# Shaping a minibinder against a DUF2185 protein

The starting design is an 83-residue minibinder that lies against a DUF2185 domain-containing protein from an Actinomycetes bacterium. All structures and shifts in binding described here come from computation, not experiment.

Target sequence: MSFNDPEHTMAFTTRRVTEQNYPVLVVSHDAEDGAWQFLCGTTNDPKEGVTEALGSMLERHPEIEELADLPLGWIAWREDETSAWIREPRPG

Starting design: DLPDDFDYRVTATFTDEGLTVTLKGFPFDDGESVEIEMTYVDANGDEKTATVTITDPDKPSSTVDADPDDDIPTRATFEVTNN

Predicted structure:
């Protein structure tokens, strides 16, 4: 695994990503606590939120391994699963 | 522009005291509680669940009695409950 975090590190995601195979379209590496978010970009409802082990996320969505070097305080996003990632600093 | 993204998150981390769950910016009001259902794999490889409830937005952390050496968290889900 190319991420520096242990594979059992819990990452925030949505039920749509984990249960409905929605693609990951937004990734955040949060500066406040070092946490990872892997989001579908289709819901902001907190009740859709889940956490899941980083290793499980990488198995299900191997394309996110490309973002293992995303710095703290940065996000990556893409329009769809066939588009390249765009990386930028997260405001705040 | 970025999608409206989540200013909230939940973390679950093993500490000396067990598996600690922390809400950071998770939106809930006074009089509500957040129930967190945690799934983990125990030393026998069996999948188990535990429930943690956080009722005070000013104390946004709680701990499940889990073994940091043997239990592996796999998933957490969240539900806001009015009381």

The binder's strand 6 pairs with a target strand, its T74 and A76 making backbone hydrogen bonds to target A53 and T51. In its N-terminal loop, L2 rests on target I75 and W77, while F6 and Y8 meet the surface around target F12. Binder R9 and K24 form salt bridges with the target's acidic D30, E32 and D33.

Each step alters the parent, the best design so far. Residues are the binder's unless marked as the target's.

## Step 1. Position 74

Problem: What does T74→V do in strand 6?

Solution: It is predicted to be advantageous, and V74 is carried forward. Both residues make the same backbone hydrogen bond to target A53. Valine keeps threonine's strand-friendly branching while swapping a hydroxyl for a methyl, which may suit this spot. F6 also gains contact with target D45 and P46, but contacts are lost elsewhere, so the cause is uncertain.

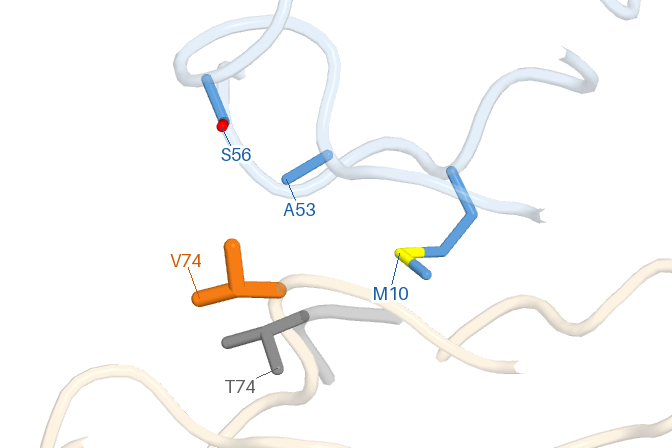
T74→V near target M10, A53 and S56, with the old side chain gray, the new one orange and target residues blue. Only one of the repeated predictions is pictured each time, with dashes for its possible hydrogen bonds; the text counts only contacts that most of the models share.

## Step 2. Position 12

Problem: How does A12→E fare in strand 1?

Solution: Predicted affinity increases, and E12 joins the parent. Alanine only grazes target M10 and T51. Glutamate lies against both and hydrogen-bonds to target T51, so the gain plausibly comes from filling a gap with a longer side chain whose polar tip finds a partner.

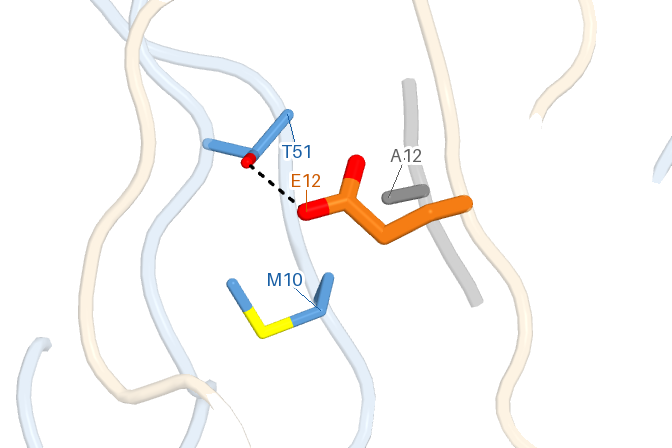
A12→E beside target M10 and T51.

## Step 3. Position 73

Problem: What follows from P73→A, in the loop before strand 6?

Solution: The variant is far less likely to bind, by the model, and is dropped. Proline rests on target M10; with alanine, the binder cannot be placed reliably at all. The ring may both supply nonpolar contact and stiffen the entry to the paired strand.

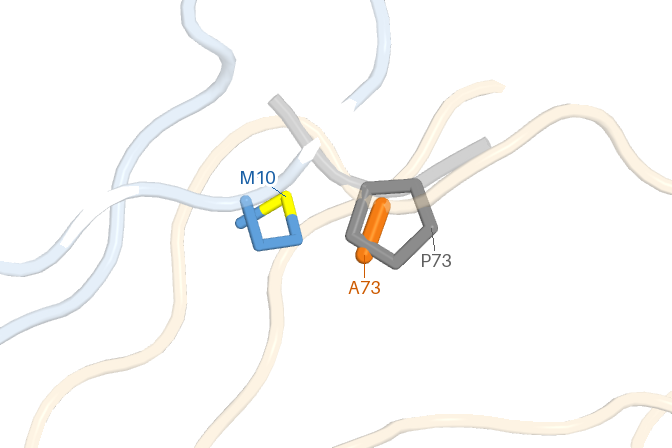
P73→A beside target M10.

## Step 4. Position 3

Problem: What is the effect of P3→M in the N-terminal loop?

Solution: It is predicted to be tolerated, scoring about level with the parent, which stays. Methionine keeps proline's contact with target V26 and also reaches target I75. Its flexibility may offset the added nonpolar contact.

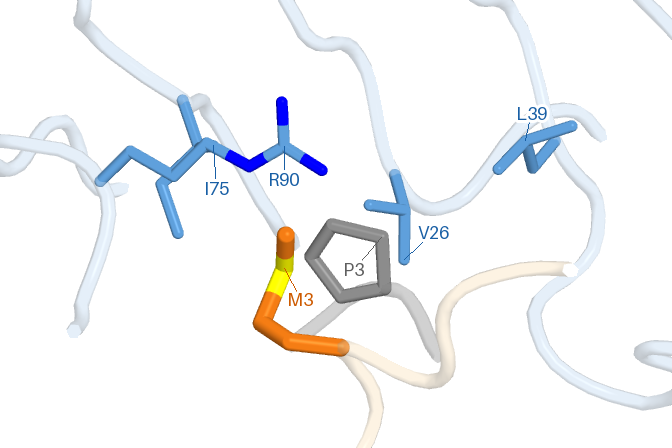
P3→M near target V26, L39, I75 and R90.

## Step 5. Positions 2, 3 and 78

Problem: How does L2→N/P3→V/F78→L, spanning the N-terminal loop and strand 6, compare?

Solution: The predicted effect is strongly negative, so the parent stands. N2 gives up leucine's hold on target I75 and P91, while V3 touches target V26 and I75. L78 loses phenylalanine's packing against target T51 and makes a backbone hydrogen bond to target R15. The binder shifts, and E12 loses its packing on target T51 too. No single change can be blamed.

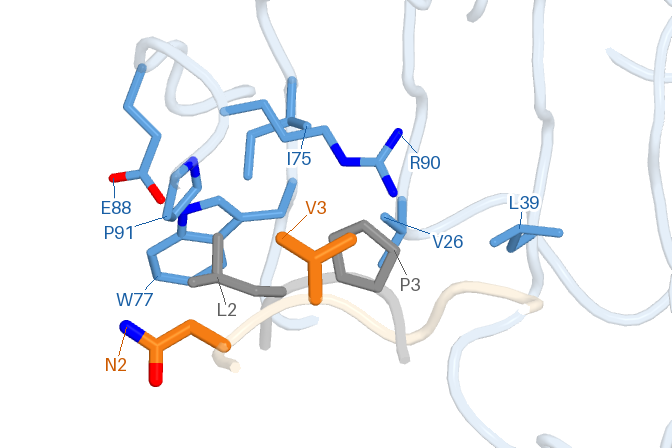
L2→N/P3→V near target V26, I75, W77 and P91.

## Step 6. Position 6

Problem: What happens with F6→L in the N-terminal loop?

Solution: Predicted affinity decreases sharply, and F6 stays. Its ring nestles among target F12, T14, L39 and T43 through P46, whereas the leucine variant has no dependable bound position. Leucine is hydrophobic too, so the site probably needs the breadth and flatness of the ring.

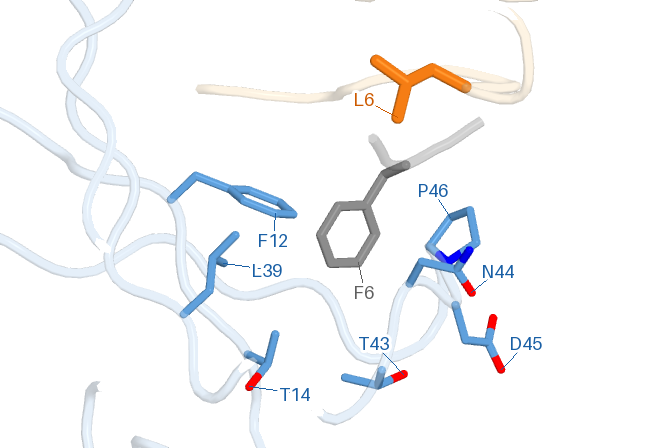
F6→L laid onto the parent's pose, among target F12, T14, L39 and T43 through P46.

## Step 7. Positions 11, 66 and 80

Problem: What comes of T11→R/A66→L/V80→L, in strand 1, a loop and strand 6 respectively?

Solution: The variant scores above the parent in the prediction, and all three changes are kept. T11 has no lasting target contact, but R11 lies against target D33 and A35, forming a salt bridge to that aspartate and a hydrogen bond to its backbone. R9 meanwhile loses its bridge to target E32. Positions 66 and 80 make no regular contact before or after. A long positive side chain at an acidic loop is the likeliest explanation, though it is not tested alone.

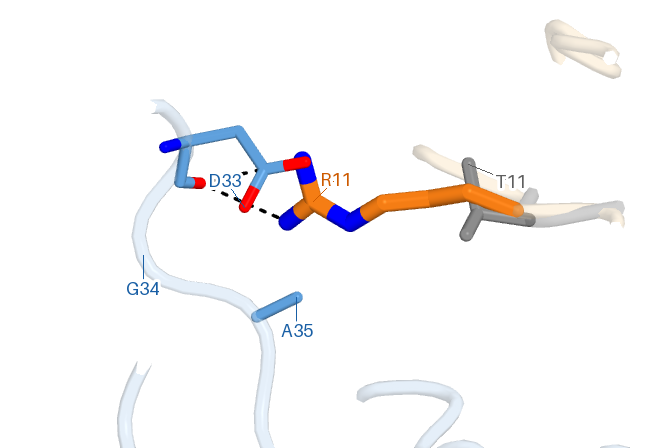
T11→R beside target D33, G34 and A35.

## Step 8. Position 2

Problem: What does L2→N do by itself?

Solution: Predicted affinity is essentially unchanged, and the parent is retained. Leucine covers target V26, I75 and W77, while asparagine makes no persistent contact. This patch therefore seems to contribute little, which suggests that the loss in step 5 involves the other changes or their combination.

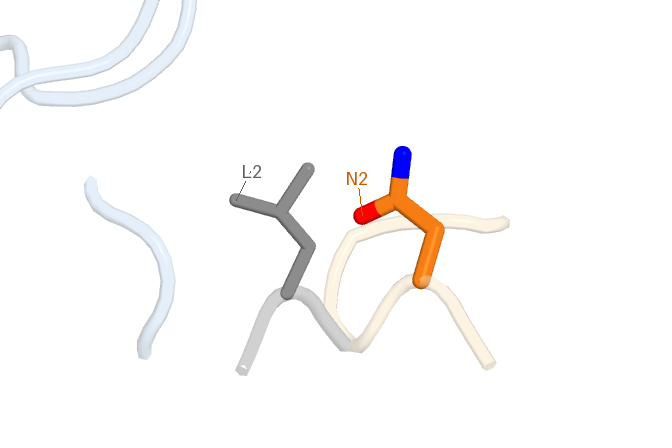
L2→N with the old binder laid onto the new pose, and no target residue near enough to draw.

## Step 9. Positions 8, 74 and 75

Problem: How does Y8→F/V74→E/R75→Y, in the N-terminal loop and strand 6, turn out?

Solution: It is predicted to be damaging and is set aside. F8 still meets target P46 and adds target F12, and E74 keeps the backbone bond to target A53. Y75 trades arginine's salt bridge with target E52 for hydrogen bonds to target T18 and E19. R9 leaves target F12 and sits near the like charge of target R90. These mixed effects do not single out a cause.

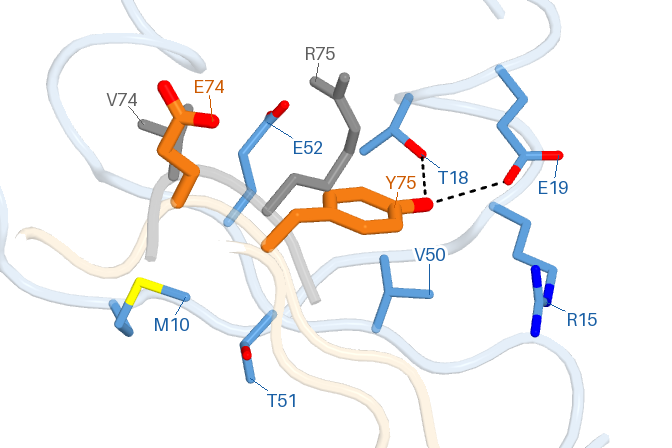
V74→E/R75→Y near target T18, E19, V50, T51 and E52.

## Step 10. Position 75

Problem: Where does R75→L, in strand 6, leave the design?

Solution: The predicted effect is neutral, so the parent is unchanged. Arginine lies on target V50 and E52, attracted by that glutamate but close to the positive target R60. Leucine touches target T18, V50 and E52. Added packing and relief from repulsion may roughly balance the lost salt bridge.

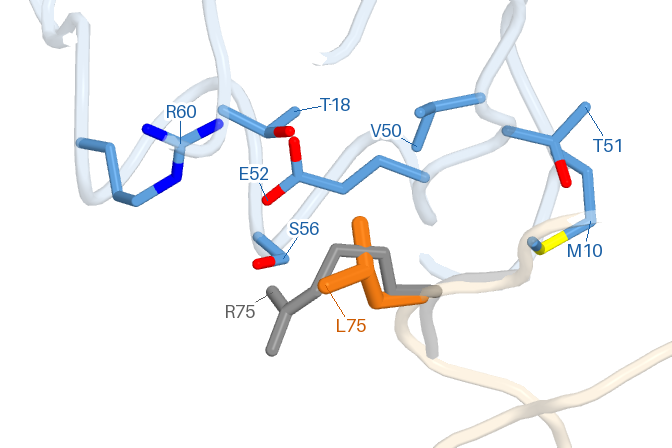
R75→L among target T18, V50, E52 and R60.

## Step 11. Positions 2, 6 and 24

Problem: What results from L2→K/F6→M/K24→A, in the N-terminal loop and strand 2?

Solution: This design scores far below the parent in the prediction and is discarded. K2 keeps only target W77 of leucine's partners but gains a salt bridge to target E88. M6 misses target T14, D45 and P46, and A24 forfeits lysine's bridge to target D33. The binder moves, and R11 loses part of its grip. Step 6 makes the missing ring a suspect, though the other changes may contribute.

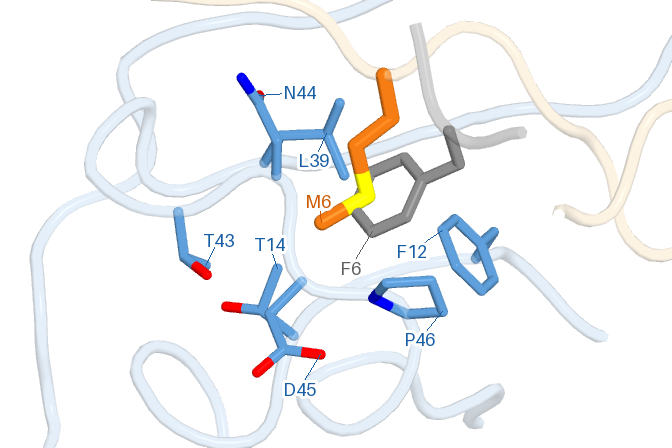
F6→M among target F12, T14, L39 and T43 through P46.

## Step 12. Position 9

Problem: How does R9→N play out in strand 1?

Solution: Binding is less likely, by the model, so R9 remains. Arginine lies against target F12 and Q37 and bridges to target D30; the shorter, neutral asparagine keeps only target F12. R11 picks up target D30 but loses its packing and backbone bond at target D33. The acidic patch seems better served by both arginines together.

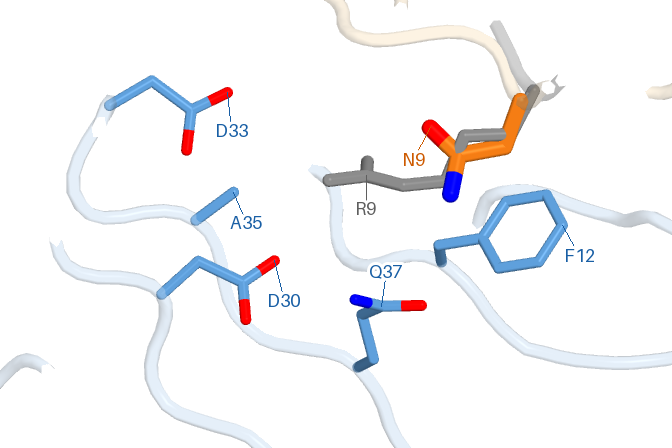
R9→N near target F12, D30, D33 and Q37.

## Step 13. Positions 6, 75 and 76

Problem: What does F6→L/R75→G/A76→K do across the N-terminal loop and strand 6?

Solution: It is predicted to be severely damaging and is not kept. In the parent, F6 fills the site by target F12, R75 meets target V50 and E52, and A76 pairs with target T51. The variant yields no trustworthy arrangement. F6→L alone does the same, so little can be learned about the other two changes.

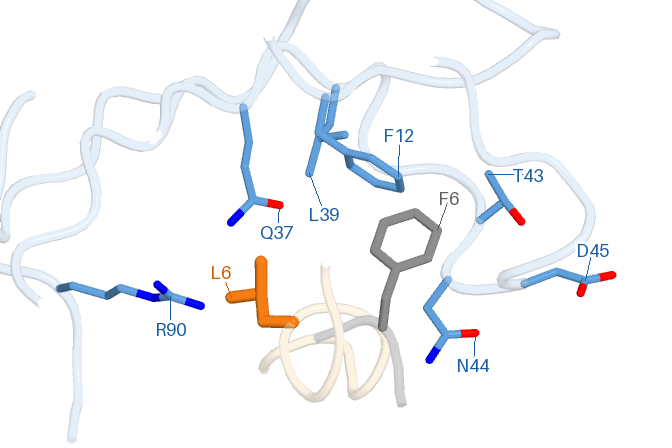
F6→L laid onto the parent's pose, near target F12, L39, T43 and N44.

## Step 14. Position 75

Problem: What is the outcome of R75→I in strand 6?

Solution: The predicted effect is positive, and I75 enters the parent. Isoleucine removes both the salt bridge to target E52 and the like charge near target R60, and sits against target T18, V50 and E52. I72 also gains contact with target H8. Leucine has the same partners at position 75 without a gain, so isoleucine's edge may lie in its β-branched shape, which favors strands.

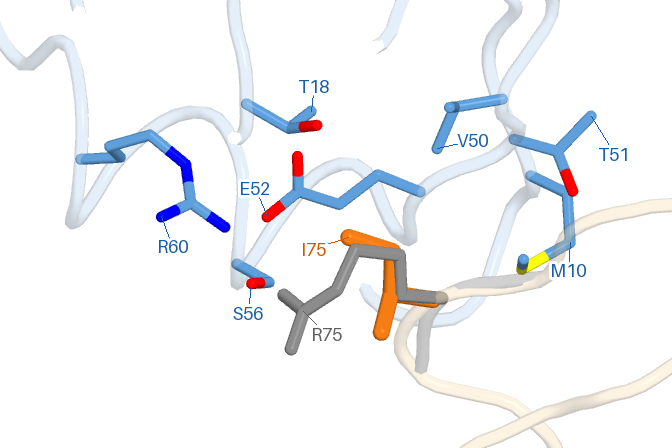
R75→I among target T18, V50, E52 and R60.

## Step 15. Positions 6, 8 and 57

Problem: How do the loop changes F6→D/Y8→F/P57→G fare together?

Solution: Predicted affinity falls steeply, and the parent stays. D6 holds none of the ring's contacts around target F12, and D5 loses a salt bridge to target R90. F8 still touches target P46, while position 57 has no stable contact either way. A small, charged residue in a largely nonpolar site is probably the main cost, though it is not isolated.

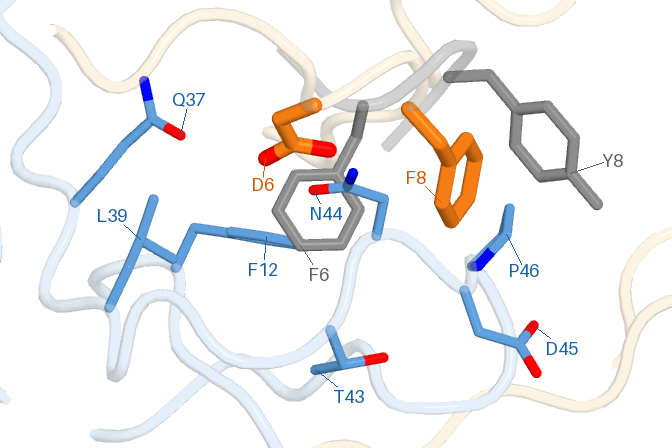
F6→D/Y8→F near target F12, L39 and T43 through P46.

## Step 16. Position 8

Problem: What does Y8→F do alone in the N-terminal loop?

Solution: The model scores it below the parent, so Y8 is retained. Either ring rests on target P46, but F6 loses contact with target T14. The hydroxyl may help position the loop, although the contacts do not show how. This change could also account for some of the loss in steps 9 and 15.

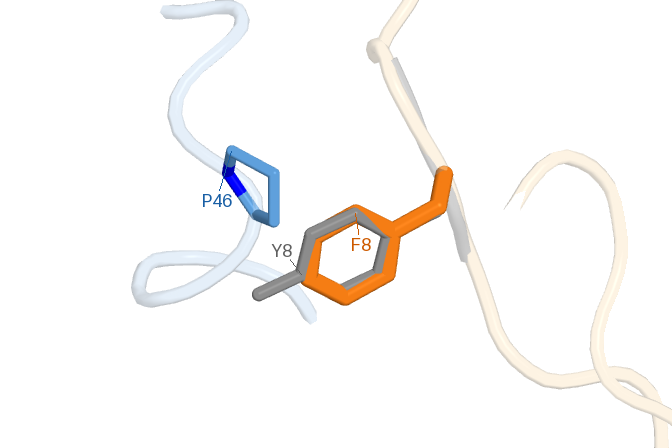
Y8→F beside target P46.

## Step 17. Positions 6, 11 and 75

Problem: What follows from F6→Y/R11→N/I75→Q, in the N-terminal loop and strands 1 and 6?

Solution: The predicted effect is heavily negative, and none is adopted. Y6 keeps much of the ring's packing but loses target T14 and T43. N11 hydrogen-bonds to target D33 without arginine's salt bridge or packing. Q75 keeps target V50 and E52 but loses target T18. Each site gives something up, and their shares cannot be separated.

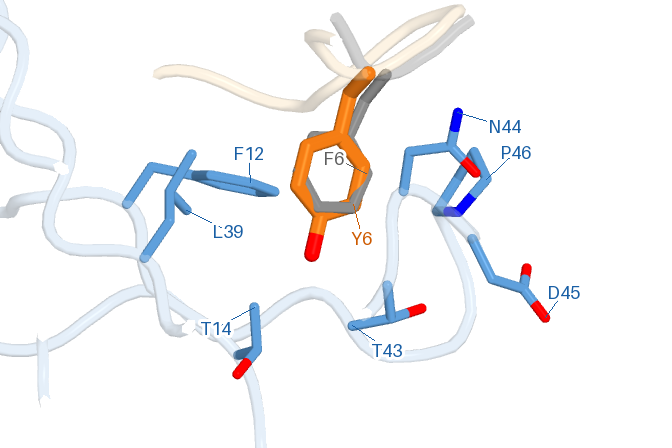
F6→Y among target F12, T14, L39 and T43 through P46.

## Step 18. Positions 11, 68 and 77

Problem: How does R11→G/P68→Y/T77→I, in strand 1, a loop and strand 6, compare?

Solution: The variant is much less likely to bind, by the model, and the parent stands. No convincing bound structure emerges. Glycine removes the side chain that grips target D33 and A35, and may loosen the strand. In the parent, P68 only brushes target H8, and T77 skims target G49 and V50, but replacing either could still disturb the fold.

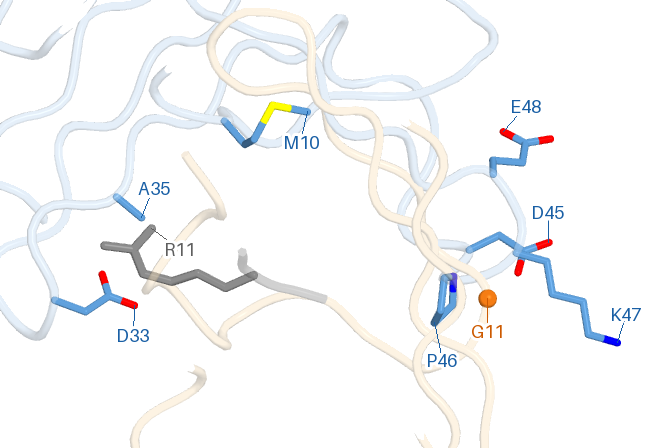
R11→G laid onto the parent's pose, with target D33 and A35 among the residues drawn.

## What this target wants

The best design comes from step 14 and carries T11→R/A12→E/A66→L/T74→V/R75→I/V80→L. It scores far above the start in the prediction, and its interface is modelled with confidence.

Final design: DLPDDFDYRVRETFTDEGLTVTLKGFPFDDGESVEIEMTYVDANGDEKTATVTITDPDKPSSTVDLDPDDDIPVIATFELTNN

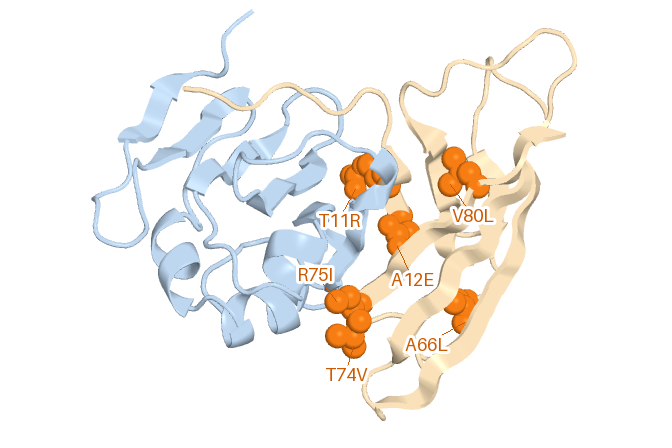
The final complex, with the target pale blue, the binder pale orange and side chains that differ from the start as orange spheres.

The predictions favor phenylalanine at position 6, seated among target F12, L39 and P46, with tyrosine nearby at 8. They favor arginines at 9 and 11 reaching target D30 and D33, and glutamate at 12 against target M10 and T51. Strand 6 does best entered through P73 and paired with target T51 and A53, with β-branched, nonpolar residues at 74 and 75. Positions 2 and 3 appear more forgiving.

The predictions argue against replacing F6, even with leucine, as well as giving up P73, removing the hydroxyl of Y8 or swapping R9 for a short, neutral residue. Replacing R11 also looks risky, though that evidence comes only from combined changes.